# An antibody Fv against an LprI-like protein from Duganella

## The starting design

The target is a lysozyme inhibitor LprI-like N-terminal domain-containing protein from Duganella, possibly just one domain of it.

Target sequence: MSRPLSAFTFALVLVLGAGSAHARDCATATSTRDMNACAAGTQKAAEDRLNTEYQRVRDTLDRGAIRTQFVAAQRLWIKFREADCKTVLALYGTGSARTVMYLGCMQDRAETRTRELERFTGPG

Starting heavy and light chains: VH: EVKLVESGGGLVQPGGSLSLSCAASGFDVEFYKMTWVRQPPGKALEWLALIRKASEGSTTEYSASVKGRFTISRDNSQSILYLQMNALRAEDSATYYCTRVEDFELGMEYWGQGTTLTVSS VL: DIQMTQSPASLSVSVGETVTITCRATKNIGNDLAWYQQKQGRSPQLLVYAADVLDDGVPSRFSGSGSGTQFSLRINSLQSEDFGNYYCQHNYKNSYTFGGGTKLEIK

Predicted starting complex, target first:
């Protein structure tokens, strides 16, 4: 009987390495702390996708006036998003949902902007 | 209106410690990358430290000149950024600014007025 | 780490002249460069980001240019309110370094 205990131990370590807080289904989060952590994760993922798409589009543009205008437009969009999501913070005041709703606003804007940038470059 | 106000500067002996504060209004510090920058009298600006968004784990980075002696932190409920400075030296004498880094690294748009630290015997 | 060499260290010029300030990085930083103006006793103010994009409210007599390792700030038709110190700054890869500054004095 062979006993490859080292391979078995290695597989157990990989299973324990999964972050349970990030692996949780956001639909089941009920505490403020868990809802905030979940919203942070999905907002960060949307932000990272937006940044990737922004950089892709920027880098496809020739250096000069067109790229300069594109970067300026993104800066204006950042200011718009900040203003828009401050309204969400104001609606929720100091309530326990303010952080979740703000991060949701930031996520939704990032996802929408990503779709806009995908169309900006056309078929490729 | 986004506004930053530094405070806590003063006169300290070499080897001493001091904590600086930066009160933020018009935004919540937990949602932005924040930095500290200093300027010795008559000299160039020097970046010191950053703290990332709470959604990015509030991780920190330091310049080599202050790593191990300075700690950046924040109180998200009060929207206050801090710089704890230990083992102070004469070359730490400067005006200290807090500033906000705009998303996608598009510059440091907002600066406070600065607070001045003097380290002398 | 990336060093920023800014030149000249100072300029003494008349109102109406055109000036150019340069900044050189020791590594290719793409267009991850900003320019700041600092008047005496005041905080820095952002002028240019992404090498060549003017911040909102900055007069069109200012312009930034360059990429990679060499960058310039140009001020056409200098005005009396333009004197002060100017700094370049990279924002490449979670590190920030400022240039040594340029003091712009008006005759």
């Amino acid at each position: 009987m062979s006993r490859p205990l080292s391979a078995f131990t290695f597989a157990l370590v990989l299973v324990l390495g999964a972050g349970s807080a990030h692996a949780r289904d956001c639909a089941t989060a009920t505490s403020t702390r868990d809802m905030n952590a979940c919203a942070a994760g999905t907002q960060k993922a949307a932000e990272d996708r937006l940044n990737t798409e922004y950089q892709r589009v920027r880098d496809t543009l020739d250096r000069g006036a067109i790229r300069t205008q594109f970067v300026a437009a993104q800066r204006l969009w950042i200011k718009f998003r900040e203003a828009d999501c401050k309204t969400v913070l104001a609606l929720y005041g100091t309530g326990s949902a303010r952080t979740v709703m703000y991060l949701g606003c930031m996520q939704d804007r990032a996802e929408t902007r990503t779709r806009e940038l995908e169309r900006f470059t056309g078929p490729g | 209106e986004v506004k930053l106000v530094e405070s806590g500067g003063g006169l300290v002996q070499p080897g001493g410690s001091l904590s600086l504060s930066c009160a933020a209004s018009g935004f919540d510090v937990e949602f932005y990358k924040m930095t500290w920058v200093r300027q010795p009298p008559g000299k160039a600006l020097e970046w010191l430290a950053l703290i990332r968004k709470a959604s990015e784990g509030s991780t920190t980075e330091y310049s080599a000149s202050v790593k191990g002696r300075f700690t950046i932190s924040r109180d998200n409920s009060q929207s206050i950024l801090y710089l704890q400075m230990n083992a102070l030296r004469a070359e730490d004498s400067a005006t200290y600014y807090c500033t906000r880094v705009e998303d996608f690294e598009l510059g440091m748009e907002y600066w406070g007025q600065g607070t001045t630290l003097t380290v002398s015997s | 780490d990336i060093q920023m060499t800014q030149s000249p260290a100072s300029l003494s010029v008349s109102v109406g002249e055109t000036v150019t300030i340069t900044c050189r990085a020791t590594k290719n930083i793409g267009n991850d460069l900003a320019w700041y103006q600092q008047k005496q006793g005041r905080s820095p103010q952002l002028l240019v980001y992404a090498a060549d994009v003017l911040d909102d409210g900055v007069p069109s007599r200012f312009s930034g240019s360059g990429s990679g390792t060499q960058f310039s700030l140009r001020i056409n038709s200098l005005q009396s309110e333009d004197f002060g110190n100017y700094y370049c700054q990279h924002n490449y890869k979670n590190s920030y370094t400022f240039g040594g500054g340029t003091k712009l004095e008006i005759k």

Structures and outcomes here are all computed from predicted complexes, and none is measured. Numbering is sequential along each chain. Binder residues are marked heavy or light, and all others are the target's.

The Fv lies across a mostly helical surface. In CDR-H3, heavy Phe104 rests among Glu47, Leu50, Asn51, Gln74 and Ile78. In CDR-H1, heavy Phe31 covers Leu89, Tyr102 and Leu103. Salt bridges surround them, including heavy Asp28 with Arg98, heavy Lys53 with Glu47 and heavy Arg100 with Glu82. Light CDR-L2 and the nearby framework run along Thr68, Val71, Ala72 and Arg75.

Each design makes one or two swaps in the working design, the best so far, and is compared with it.

## Across the helical face

The first design swaps heavy Glu56 to Ile and light Tyr49 to Met. With both in place, the working design is predicted to remain the better binder. Heavy Ile56 still lies against Lys44, though without a complementary charge. Light Met49 keeps Arg75 but loses Val71, which the ring reached, and heavy Lys53 loses its salt bridge. Either swap could be responsible, and neither is kept.

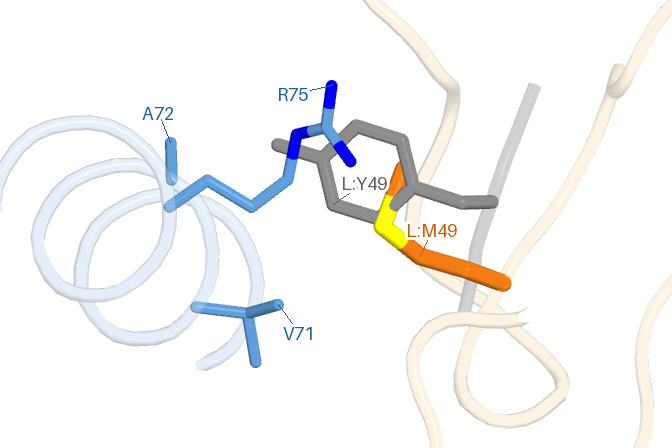
Light Tyr49 to Met beside Val71, Ala72 and Arg75, with the old side chain gray, the new one orange and target residues blue. Each close-up shows one of several predicted models, with close polar atoms joined by dashes; the text counts only contacts that most of the models share.

For heavy Phe31 to Asp, predicted affinity drops sharply. The model no longer places the binder with confidence, so new contacts cannot be read. A small charged group is probably a poor substitute for a ring covering Leu89, Tyr102 and Leu103.

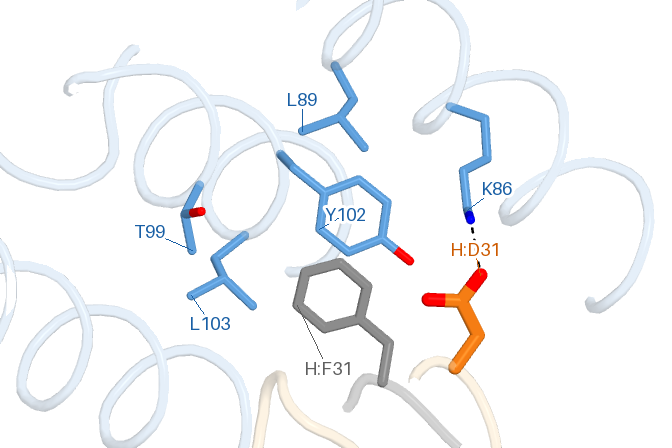
Heavy Phe31 to Asp, shown with Lys86, Leu89, Thr99, Tyr102 and Leu103.

Once heavy Asp28 to Tyr and heavy Phe104 to Glu are introduced, the Fv is expected to bind far more weakly. Again there is no reliable binding mode. One swap removes the charge that pairs with Arg98, while the other puts an acid near Leu50, Ile78 and the already negative Glu47. Both are plausible causes, and this design cannot separate them.

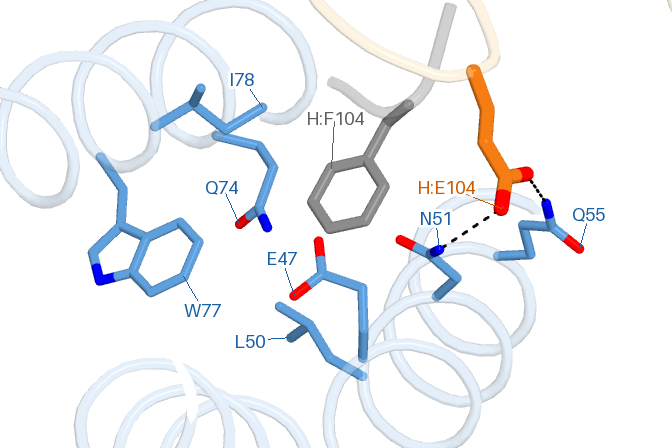
Heavy Phe104 to Glu among Glu47, Leu50, Asn51, Gln74, Trp77 and Ile78.

If heavy Phe31 to Tyr and heavy Ser55 to Leu are tested together, they should come out far behind the working design. Heavy Tyr31 holds Tyr102 but loses both leucines, suggesting that its hydroxyl fits poorly. Heavy Leu55 adds Lys44 to the serine's contact with Ala40, while heavy Asp103 loses Ile78 and Arg81. The bulkier leucine may share the blame. The starting sequence remains the working design.

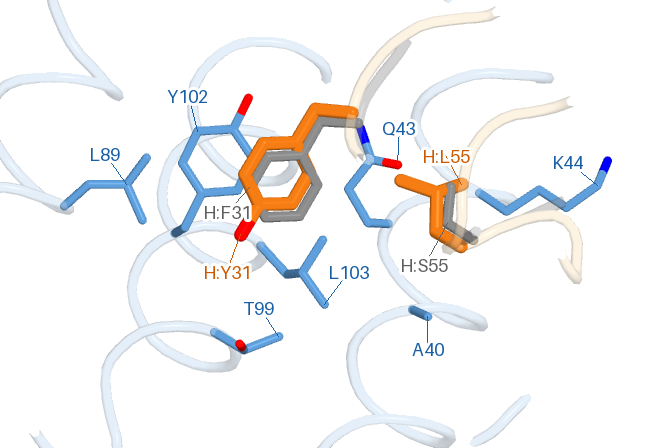
Heavy Phe31 to Tyr and heavy Ser55 to Leu, with Ala40, Lys44, Leu89, Tyr102 and Leu103.

With light Asp52 to Asn and light Asp55 to Tyr, predicted binding resembles that of the working design. Light Asn52 only grazes Thr68, where the aspartate made a hydrogen bond, and light Tyr55 replaces a salt bridge to Arg75 with packing. New links from heavy Glu102 and heavy Tyr110 to Lys79 may compensate. The pair is set aside.

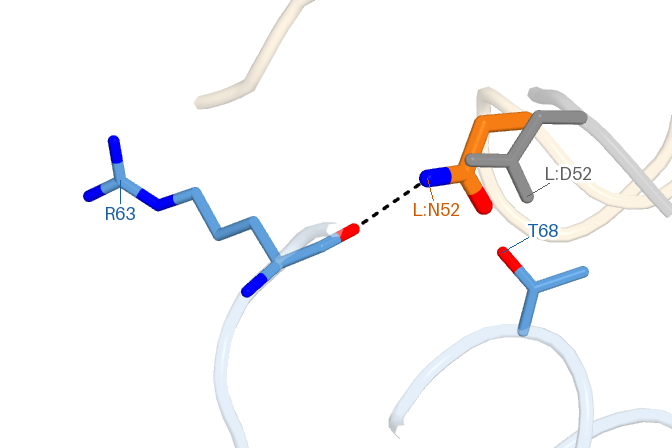
Light Asp52 to Asn near Arg63 and Thr68.

## The CDR1 loops

The heavy Tyr32 to His variant is predicted to be a stronger binder than the working design. The tyrosine lies against Glu82 and hydrogen-bonds to it, whereas the smaller histidine hardly reaches it. No contact is gained, so the contacts do not explain the improvement. The swap is carried forward.

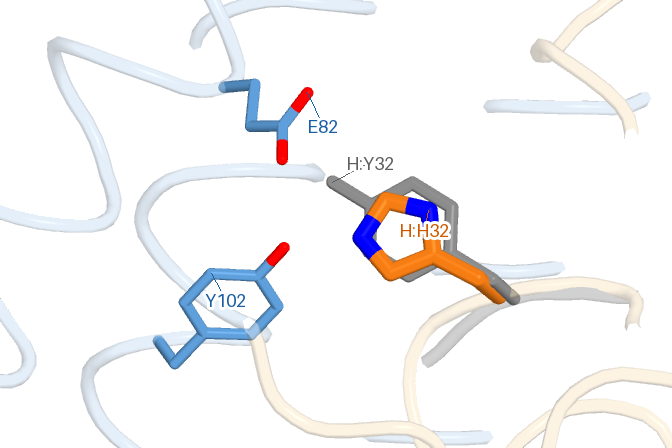
Heavy Tyr32 to His beside Glu82 and Tyr102.

If light Gly30 to Lys goes ahead, the working design is expected to be outperformed. Neither residue touches the target consistently in this comparison. A change in loop shape or a longer-range charge effect is possible, but unproven. This swap also joins the working design.

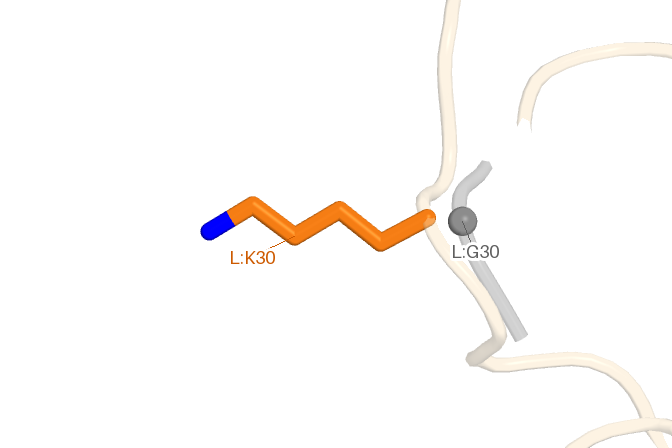
Light Gly30 to Lys, with no target residue close enough to be drawn.

For heavy Gly26 to Glu, predicted affinity stays about the same. The hydrogen bond to Lys86 comes from the binder's backbone and survives, while the new acid forms no salt bridge. The glycine stays.

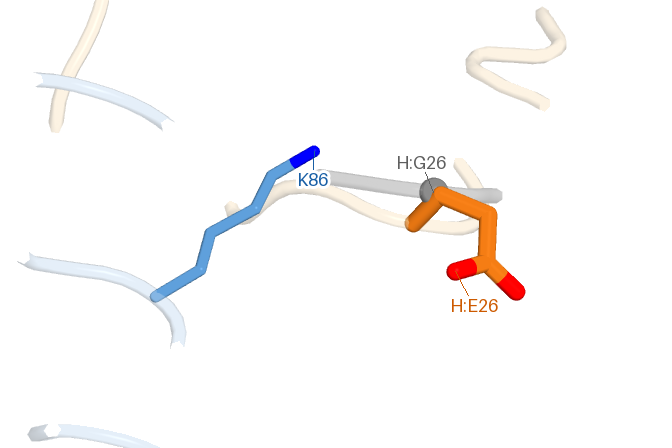
Heavy Gly26 to Glu next to Lys86.

## Around target Arg75

Once heavy Leu106 to Glu is introduced, modelled binding is neither clearly tighter nor weaker. The leucine rests on Arg75 and makes a backbone hydrogen bond to it, but the glutamate only brushes it despite the opposite charge. Neighbouring heavy Glu105 picks up Tyr54 and Arg58, perhaps offsetting this and the lost heavy Lys53 salt bridge. The leucine is retained.

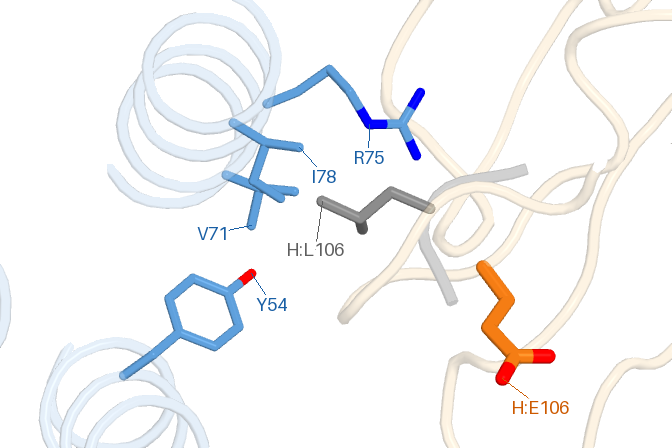
Heavy Leu106 to Glu with Tyr54, Val71, Arg75 and Ile78.

If light Tyr49 to Phe is tested, it should come out level with the working design. Both rings cover Val71 and Arg75, and heavy Leu106 gains a contact with Ile78. The hydroxyl appears dispensable, but the swap is not adopted.

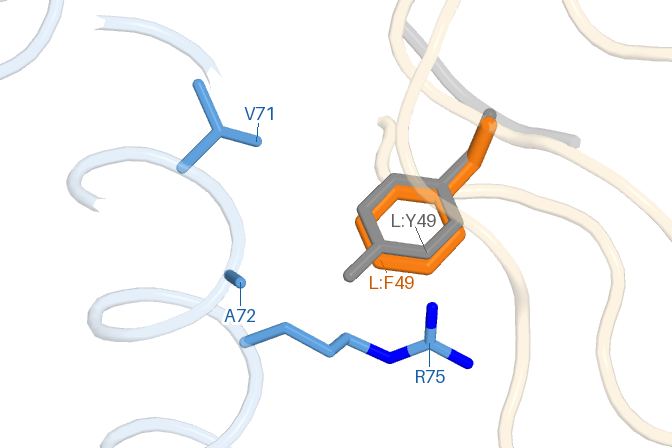
Light Tyr49 to Phe beside Val71, Ala72 and Arg75.

## CDR-H2 and the Arg67 side

With heavy Ala54 to Met and light Asn31 to Thr, predicted binding surpasses that of the working design. The alanine has no stable contact, whereas the long, nonpolar methionine reaches Thr99 and Leu103, and heavy Phe31 now touches Thr99 too. Light Asn31 only skims Arg58 and Arg67, while the threonine sits against Arg67 and hydrogen-bonds to it. Either gain could account for the result, and both swaps are carried forward.

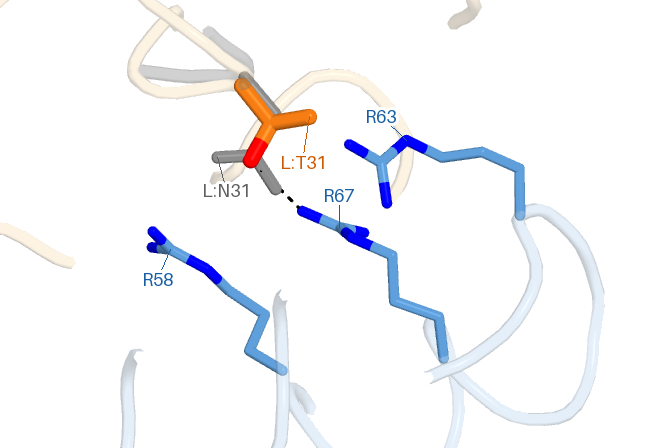
Light Asn31 to Thr near Arg58, Arg63 and Arg67.

The light Asp52 to Asn variant, now with no accompanying swap, is predicted to bind much like the working design. Here the aspartate makes a salt bridge with Arg67 and a hydrogen bond to Thr68. Asparagine makes only a hydrogen bond to Arg67, which seems to suffice. The aspartate stays.

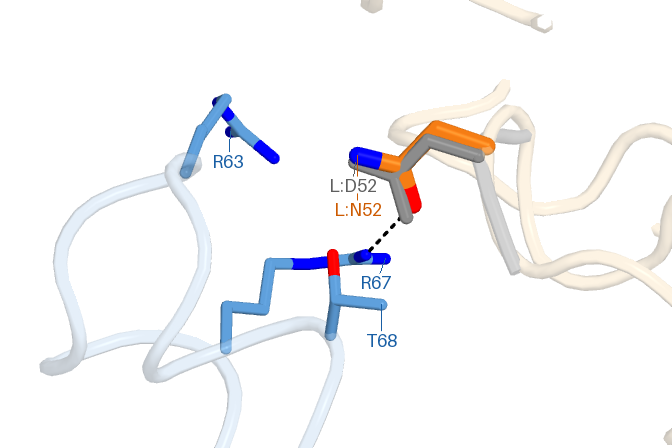
Light Asp52 to Asn with Arg63, Arg67 and Thr68.

If heavy Ser55 to Thr and heavy Asp103 to Ala go ahead, the working design is expected to be matched. Heavy Thr55 keeps the contact with Ala40. Heavy Ala103 still touches Ile78, but gives up both the salt bridge to Arg81 and the unfavorable closeness to Glu47, effects that may cancel. Neither swap is kept.

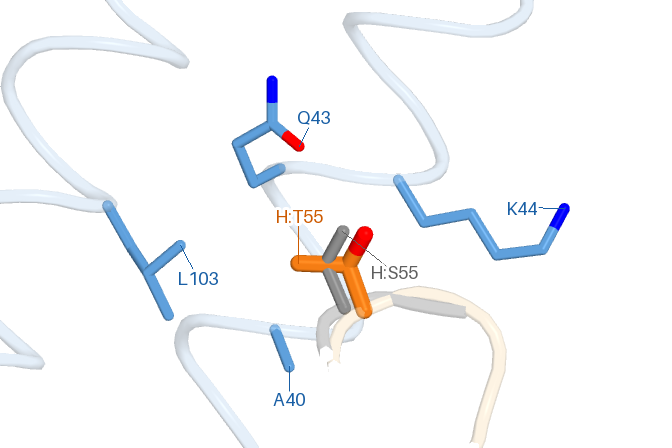
Heavy Ser55 to Thr beside Ala40, Gln43, Lys44 and Leu103.

For heavy Ser55 to Thr with light Asp52 to Asn, predicted affinity is essentially unchanged. Heavy Thr55 reaches Leu103 as well as Ala40, heavy Met54 also touches Ala40, and light Asn52 again hydrogen-bonds to Arg67. The extra packing brings no evident benefit, and the pair is dropped.

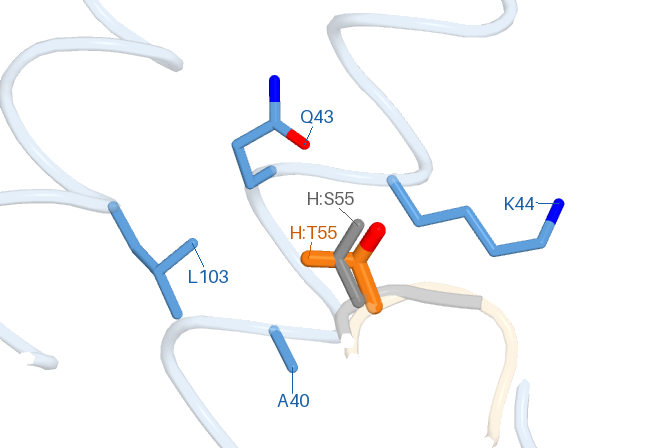
Heavy Ser55 to Thr with Ala40, Gln43, Lys44 and Leu103.

## Charged residues at the rim

Once heavy Asp28 to Glu is introduced, the Fv is computed to bind about as tightly as before. The longer acid preserves the salt bridge with Arg98 and also touches Leu89. Either length seems to serve, and the aspartate remains.

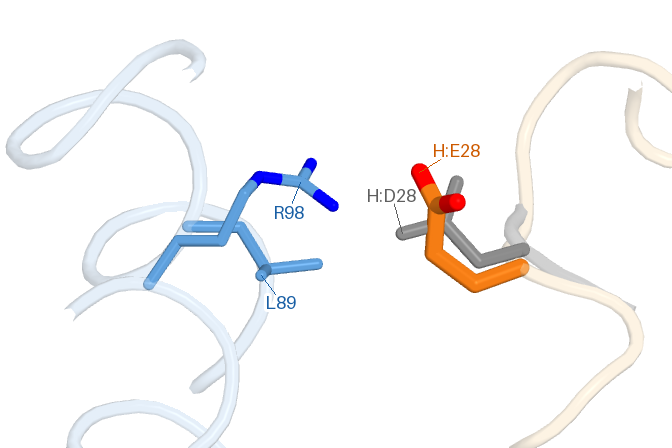
Heavy Asp28 to Glu near Leu89 and Arg98.

If heavy Ser55 to Thr and heavy Glu56 to Asp are tested, they should finish level with the working design. Heavy Thr55 stays on Ala40, and heavy Asp56 turns a packing contact with Lys44 into a salt bridge. Any gain may be offset as heavy Phe104 loses Glu47 and Gln74, and light Ala50 loses its backbone hydrogen bond to Arg67. The working design is unchanged.

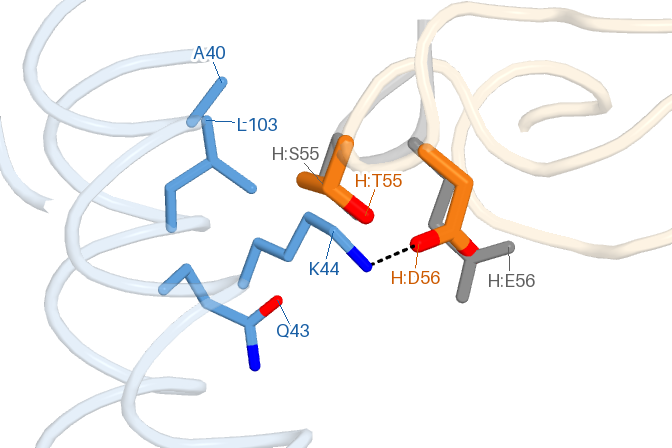
Heavy Ser55 to Thr and heavy Glu56 to Asp, with Ala40, Gln43, Lys44 and Leu103.

With heavy Leu106 to Ile and light Asp32 to Tyr, predicted binding trails that of the working design. Heavy Ile106 still rests on Arg75 but lacks the backbone hydrogen bond. Light Tyr32 trades a salt bridge with Arg58 for a hydrogen bond to Gln55. Heavy Glu106 lost the same backbone bond without a net penalty, which hints that the salt bridge matters more, though neither swap is isolated. Both are discarded.

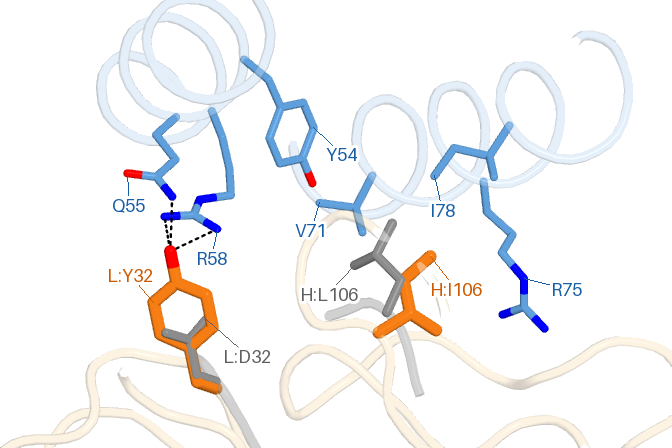
Heavy Leu106 to Ile and light Asp32 to Tyr, with Tyr54, Gln55, Arg58, Val71, Arg75 and Ile78.

## The resulting design

The best design carries heavy Tyr32 to His, heavy Ala54 to Met, light Gly30 to Lys and light Asn31 to Thr. It is predicted to bind far better than the start, with a confidently modelled interface. In this complex light Lys30 forms a salt bridge with Asp59, a possible reason for its benefit, although it also lies near the like-charged Arg58.

Final heavy and light chains: VH: EVKLVESGGGLVQPGGSLSLSCAASGFDVEFHKMTWVRQPPGKALEWLALIRKMSEGSTTEYSASVKGRFTISRDNSQSILYLQMNALRAEDSATYYCTRVEDFELGMEYWGQGTTLTVSS VL: DIQMTQSPASLSVSVGETVTITCRATKNIKTDLAWYQQKQGRSPQLLVYAADVLDDGVPSRFSGSGSGTQFSLRINSLQSEDFGNYYCQHNYKNSYTFGGGTKLEIK

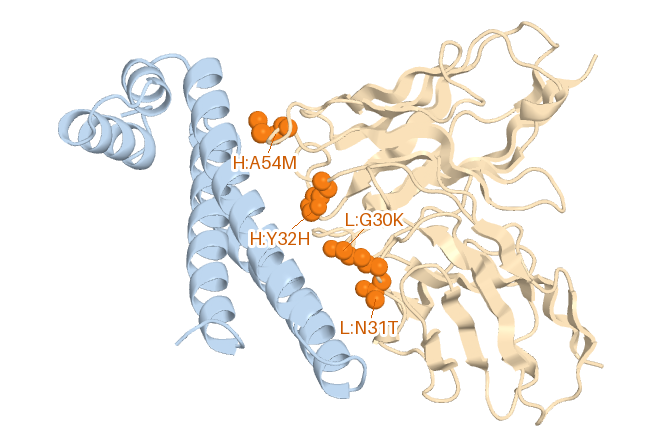
The whole final complex, with the target pale blue, the binder pale orange and side chains that differ from the start as orange spheres.

## What this target wants

The predictions favor nonpolar side chains on the patch formed by Leu89, Thr99, Tyr102 and Leu103, with phenylalanine at heavy 31 and methionine at heavy 54. They also favor keeping heavy Phe104 among Leu50, Tyr54, Trp77 and Ile78, and an aromatic ring at light 49 over Val71 and Arg75. Only heavy 31 among the two phenylalanine sites is tested alone.

Around these, the preferred design has acids at heavy 28 and light 32, facing Arg98 and Arg58, and threonine at light 31 against Arg67. Histidine at heavy 32 and lysine at light 30 each help, for less certain reasons. Heavy 26 accepts glutamate, heavy 55 threonine and light 52 asparagine.

The predictions argue most clearly against an acid at heavy 31. On the evidence of paired swaps, they also discourage an acid at heavy 104, tyrosine at heavy 28, heavy 31 or light 32, leucine at heavy 55 and methionine at light 49. An added contact at the rim often leaves predicted binding unchanged.